The starting design was a 70-residue minibinder of three helices, set against a PHD-type domain-containing protein from the zebra mussel, Dreissena polymorpha. The target sequence may represent just one domain of that protein. All structures here were predicted, and every verdict on binding came from assessing those computed interfaces, with no measurement behind it.

Target sequence: MEREKTAAEKDRRDAQRALEADERKRLKEQEESEKIKRKEERVEKRLAREQEQKKNADEKRDRGKLANKKFTCGVCGMRGRVLDESKGIVWFECDEKVCGKWYHFECLHRSEQDYLRESMEEGESWYCKACKPWLYCEE

Starting binder sequence: SRAEGQAEVARHYSAIYREIKRGPTPEEARRLRARAYRFKEANVKLGYMSPEAREDHQLLLVLAQERISQ

Predicted structure:
Amino acid sequence: MEREKTAAEKDRRDAQRALEADERKRLKEQEESEKIKRKEERVEKRLAREQEQKKNADEKRDRGKLANKKFTCGVCGMRGRVLDESKGIVWFECDEKVCGKWYHFECLHRSEQDYLRESMEEGESWYCKACKPWLYCEE
Amino acid sequence: SRAEGQAEVARHYSAIYREIKRGPTPEEARRLRARAYRFKEANVKLGYMSPEAREDHQLLLVLAQERISQ
Repeated sequence: MEREKTAAEKDRRDAQRALEADERKRLKEQEESEKIKRKEERVEKRLAREQEQKKNADEKRDRGKLANKKFTCGVCGMRGRVLDESKGIVWFECDEKVCGKWYHFECLHRSEQDYLRESMEEGESWYCKACKPWLYCEE
Repeated sequence: SRAEGQAEVARHYSAIYREIKRGPTPEEARRLRARAYRFKEANVKLGYMSPEAREDHQLLLVLAQERISQ
């Protein structure tokens, strides 16, 4: 004849089921928290990609506008765009605010070219001869 | 390799462009102009200046100089 369960054995089993139920609840809450965290990470990644794409598009648009901008050389009087493919021309602006004239590098006198090169290499200001003639030798 | 050098040059010009767009002071813009100038000179010697990089360089010079004249 099988023995009947005691009240103590029933209490022990009920306590065990409660512990297991609590453990399942904690694991479920952890899993849900992890799902939320992963979802937030995906949204964050998507937003970062969208921001980078927008920045790249804005940069491309701005560069197109700059490339179409026209300047007039203070020496030769020729009007041209920044990227004058026919001559391989490089443009420089006098750093004097009230002057602001633009120059083709190759139109500058040798002394202006030498001073400009030194200024660019050293990170200094460059001023055209018309604005500050005392910076240039007469030879 | 040449391809790797050209890719590195393109990344450097993108970085300088973004610094100029942040609205530097005239002094900062002069330093960025000098940095772009020296970088171009070095990479011309190494053979890493593609036609596209030469265009990037010239556009950066103009943009920096406009910041200086402000």

Binder helix 1 lay along a charged target helix, with Y17, R18 and K21 reaching the stretch from target E52 to R63. Helix 2 brought R30, R33, Y37 and R38 to the target segment from M120 to S125. Helix 3 ran across a mixed surface that included target L66, V82, L83, F92 and W102, and ended near target D95 and K97. Each round made substitutions in the reference, the best design up to that point, and was judged against it.

In round 1, A34D caused a large fall in predicted affinity. Binder A34, on helix 2, had only grazed target M120 and G123, and the aspartate variant could not be placed on the target with confidence. The target carries E121, E122 and E124 close by, so a carboxylate here was probably both repelled and poorly hydrated. The starting design remained the reference.

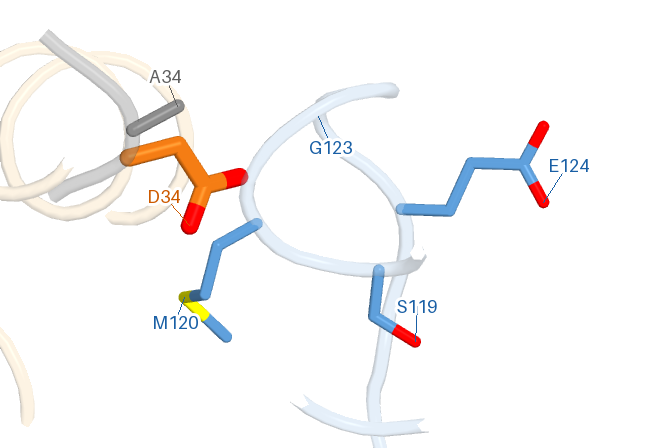
A34D near target S119, M120, G123 and E124, with the old side chain in gray, the new one in orange and target residues in blue. Only one of the repeated predictions is pictured each time, with dashes for its possible hydrogen bonds; some don't hold up in repeat predictions, and the text doesn't count them.

Round 2 tested L59R, and predicted affinity decreased. The helix 3 leucine had nestled among target R63, L66, A67, V82 and L83, and no reliable bound structure emerged for the arginine. A likely explanation is that this largely nonpolar patch suited a hydrocarbon side chain better than a polar one, with target R63 adding charge repulsion. L59 stayed.

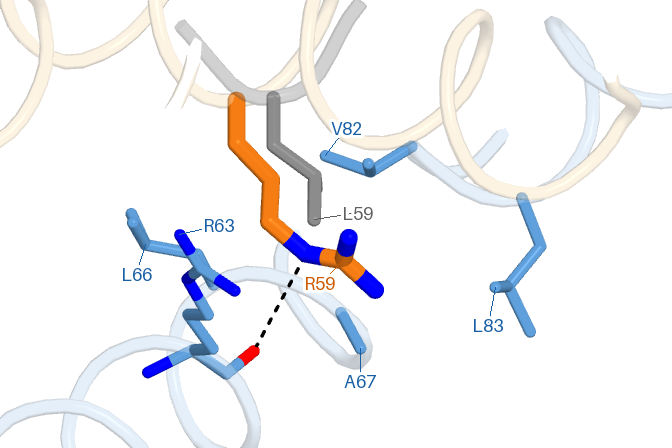
L59R among target R63, L66, A67, V82 and L83.

R33Y, in round 3, was predicted to diminish binding sharply. From helix 2, R33 had formed a salt bridge with target D95, rested against M120 and hydrogen-bonded to the backbone of E124. The variant's placement was uncertain. Tyrosine has neither the positive charge nor the flexible reach of arginine, so it presumably could not link these separate parts of the target. The substitution was dropped.

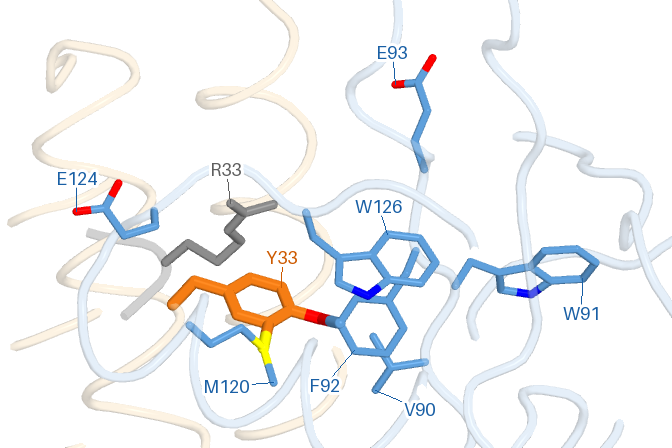
R33Y with target F92, E93, M120, E124 and W126 around it.

Round 4 combined Q58I and E66N on helix 3, and predicted affinity was essentially unchanged. Q58 had lain against target V82 and V90 and hydrogen-bonded to the W91 backbone, whereas isoleucine made nonpolar contact with V82 and L83. E66 had paired with target K69 and leaned on W102, while asparagine merely brushed target L66, K69, E93 and W102. Either both changes were mild or one offset the other, and the pair could not distinguish these possibilities. Neither was carried forward.

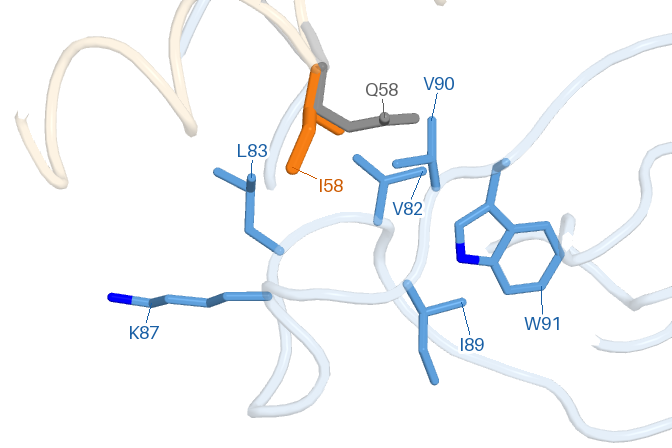
Q58I beside target V82, L83, V90 and W91.

With E66R in round 5, predicted affinity fell. The salt bridge to target K69 gave way to two positive charges close together, and a new contact between binder L63 and target L66 did not make up the difference. Since the preceding pair had given up the same bridge at no evident net cost, repulsion seemed a better explanation than the missing bridge alone. The reference kept E66.

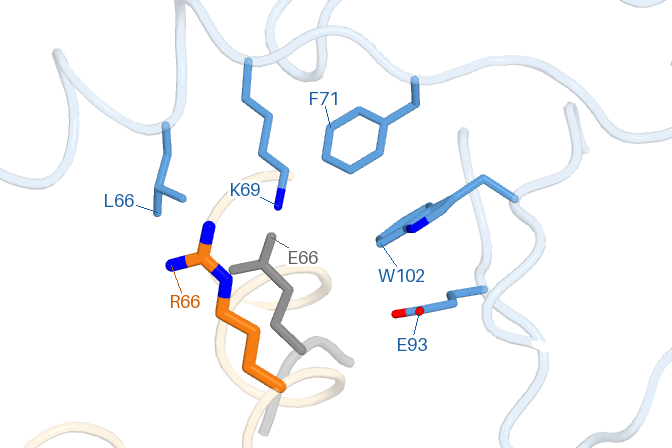
E66R near target L66, K69, F71, E93 and W102.

Round 6 introduced Q58E, and predicted affinity dropped steeply. No dependable complex was obtained. Glutamate is nearly the shape of glutamine, but it is charged and cannot donate a hydrogen bond as the amide could to the target W91 backbone. Isoleucine lacked that bond too and had been tolerated alongside E66N, so the likelier problem was a negative charge pressed against target V82 and V90. Q58 was retained.

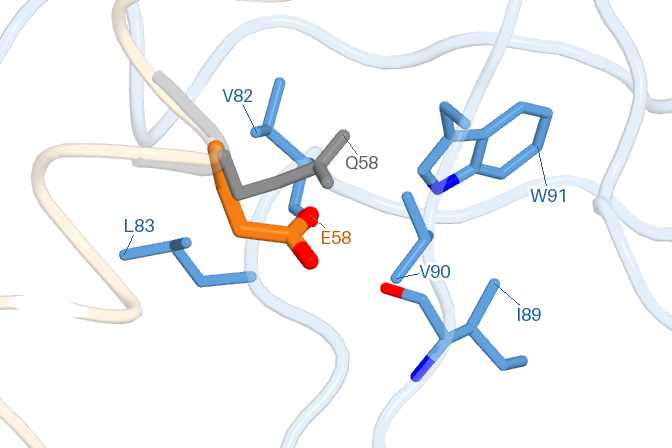
Q58E, laid onto the earlier design's pose, with target V82, L83, V90 and W91.

Predicted affinity decreased greatly with V62P in round 7. Binder V62 had sat midway along helix 3, against the hydrophobic side chains of target L66, F71, V82 and W102, and the proline variant had no well-defined position on the target. Proline lacks the backbone NH needed for helical hydrogen bonding, so it may have distorted the helix as well as disturbing this packing. The valine stayed.

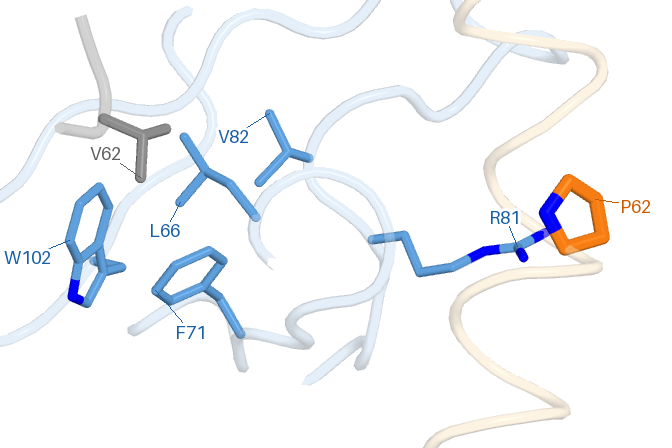
V62P, superimposed on the earlier design's pose, facing target L66, F71, V82 and W102.

The round 8 substitution, A34F, was predicted to diminish binding. Where alanine had made only faint contact, the ring lay against target E121, E122 and G123, but binder R38 lost its hydrogen bond to the E121 backbone. The added bulk may have interfered with the close approach of helix 2. Together with A34D, this suggested that a small, uncharged residue fitted best, and A34 was kept.

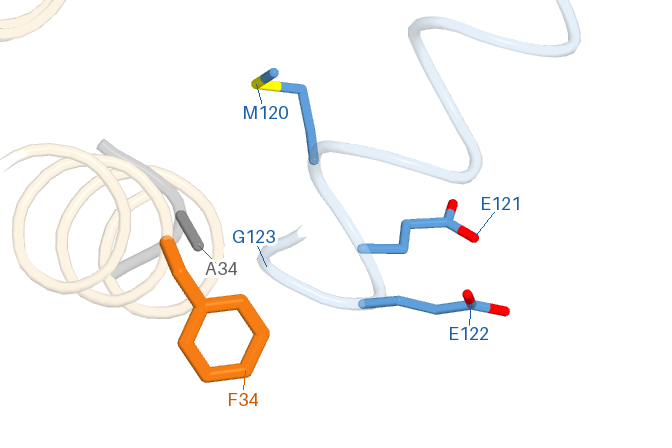
A34F against target M120, E121, E122 and G123.

In round 9, I68H lowered predicted affinity. Near the end of helix 3, I68 had rested against target D95, the residue that also paired with binder R33. The histidine variant gave no trustworthy arrangement to inspect. A flat, polar ring may have fitted less well than the branched hydrocarbon, though that single contact offered little explanation. The reference was unchanged.

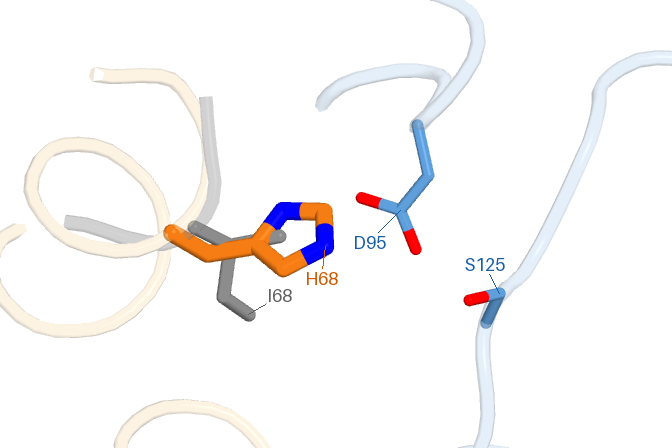
I68H near target D95 and S125.

Predicted affinity fell with L59Q in round 10. As with arginine at this position, the model could not settle on a binding mode. Glutamine is neutral and close to leucine in size, so charge and length alone could not account for both results. The shared cause was more plausibly the loss of a nonpolar side chain against target L66, A67, V82 and L83. L59 again stayed.

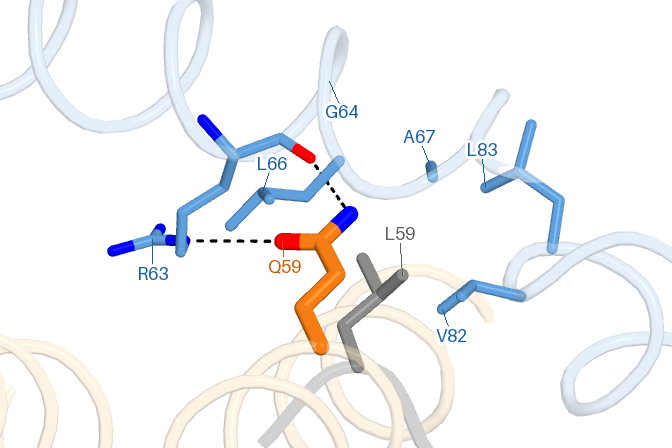
L59Q among target R63, L66, A67, V82 and L83.

Round 11 made Y37N, which was predicted to weaken binding. The helix 2 tyrosine had laid its ring against target M120 and E121, and the variant's docking was unresolved. Aromatic rings pack well on methionine, and the short, polar asparagine probably could not cover the same surface. It was not adopted.

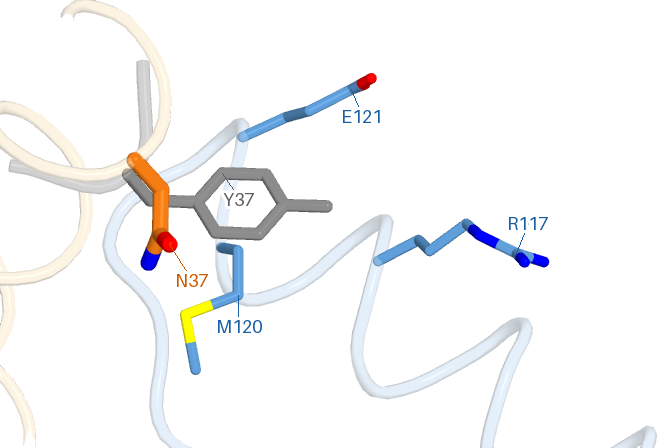
Y37N beside target R117, M120 and E121.

E66D left predicted affinity about level in round 12. The shorter acid lost the contacts with target K69 and W102 and only skimmed target E93. On helix 1, Y17 also parted from target R63, and R18 lost a hydrogen bond to target N56. The K69 salt bridge thus appeared dispensable, consistent with round 4 and with repulsion as the difficulty for E66R. With no gain, the reference kept its glutamate.

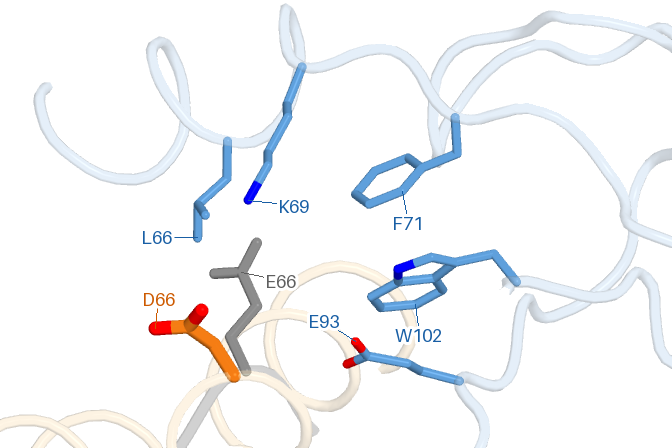
E66D near target L66, K69, E93 and W102.

In round 13, I68K brought a large decrease in predicted affinity. A lysine next to target D95 might have been expected to form a salt bridge, yet no convincing complex formed in the model. Histidine and lysine both replaced a nonpolar side chain with a polar one, and lysine may also have competed with binder R33 for D95. The contacts did not establish either explanation. I68 was retained.

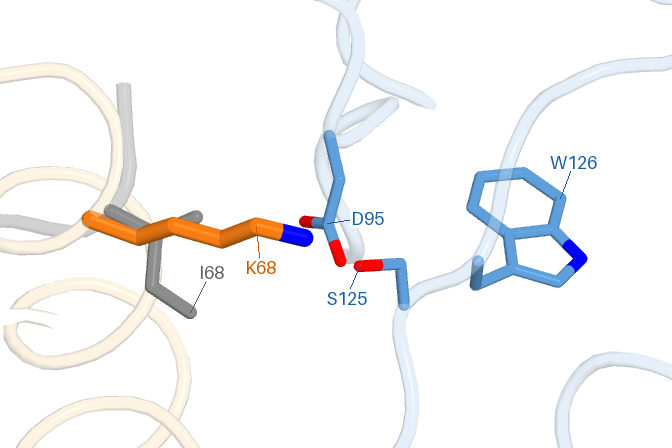
I68K, overlaid on the earlier design's pose, with target D95, S125 and W126.

Round 14 paired D56N with S69R on helix 3, and predicted affinity increased. At binder position 56, a salt bridge to target R63 became a hydrogen bond to the same residue. S69 had scarcely reached target E93 and K97, whereas arginine lay against both and formed a salt bridge with E93. Binder Y17 shifted from target R63 to K55 and D58, hydrogen-bonding to the D58 backbone. Meanwhile R18 lost its hydrogen bond to target N56, and Q58 moved off target V90. The new salt bridge and a less negative binder both plausibly suited this acid-rich site, but neither substitution was tested alone. The double variant became the reference.

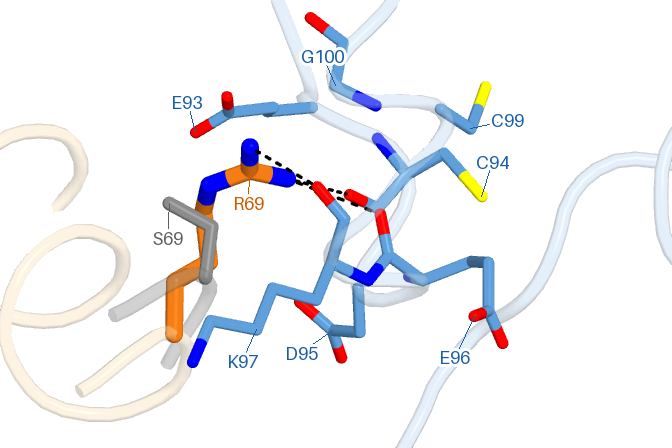
S69R near target E93, D95, E96 and K97.

Q70M, in round 15, was predicted to boost binding. In the reference, this terminal binder residue no longer had a consistent contact with the target. Methionine touched target K97 only lightly, and binder R69 lost its own contact with K97. These small changes did not explain the gain. The variant became the reference, carrying D56N and S69R with it.

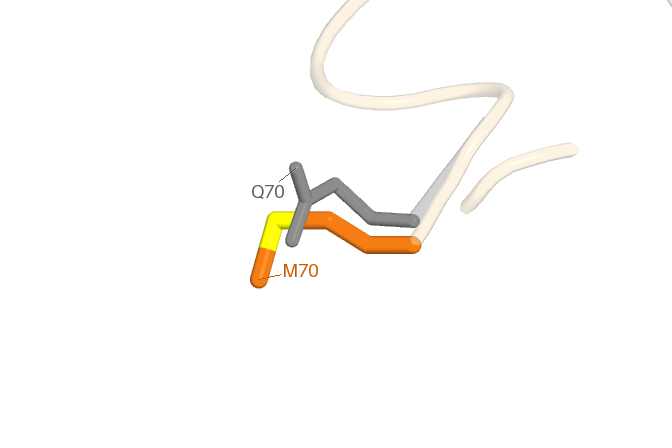
Q70M, with no target residue close enough to be drawn.

Predicted affinity rose with R18L in round 16. The helix 1 arginine had formed a salt bridge with target E52 and lain against target K55, and leucine kept only the K55 contact. An exposed salt bridge often contributes little, and leucine could plausibly cover the hydrocarbon stem of the lysine without bringing a second positive charge beside it. The gain came even though binder E55 now sat near the like-charged target D84. R18L was carried forward.

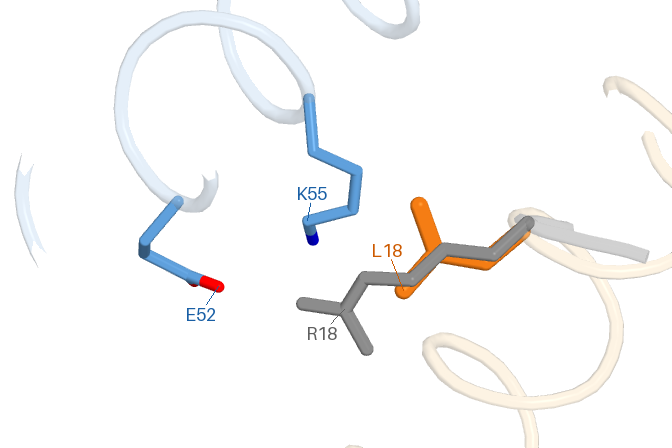
R18L beside target E52 and K55.

The best design overall carried R18L, D56N, S69R and Q70M. Its predicted affinity was far higher than that of the start, and its interface was modelled with confidence.

Final binder sequence: SRAEGQAEVARHYSAIYLEIKRGPTPEEARRLRARAYRFKEANVKLGYMSPEARENHQLLLVLAQERIRM

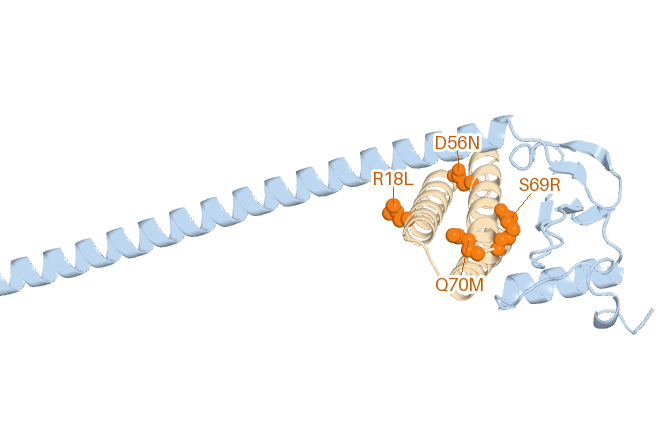
The final complex, with the target in pale blue, the binder in pale orange and the side chains that differ from the start as orange spheres.

For this target, the predictions favored nonpolar contacts surrounded by well-placed charges. Helix 3 did best with V62 against target L66, V82 and W102, I68 beside target D95, and a neutral residue at position 58 next to target V82. Leucine was preferred at position 59, although in the final model it had left its original patch and lay against target D62. Helix 2 did best with R33 linking target D95 to the E124 backbone, an aromatic Y37 on target M120, and a small A34 that left R38 within reach of the target E121 backbone.

Around these, the predictions favored leucine at binder position 18 against target K55, methionine at 70 for unclear reasons, and the combination of N56 at target R63 with R69 at target E93. They disfavored acids at binder positions 34 and 58, a bulky ring at 34, tyrosine at 33, a short polar residue at 37, polar or positive residues at 59 and 68, proline at 62, and a positive charge at 66 facing target K69.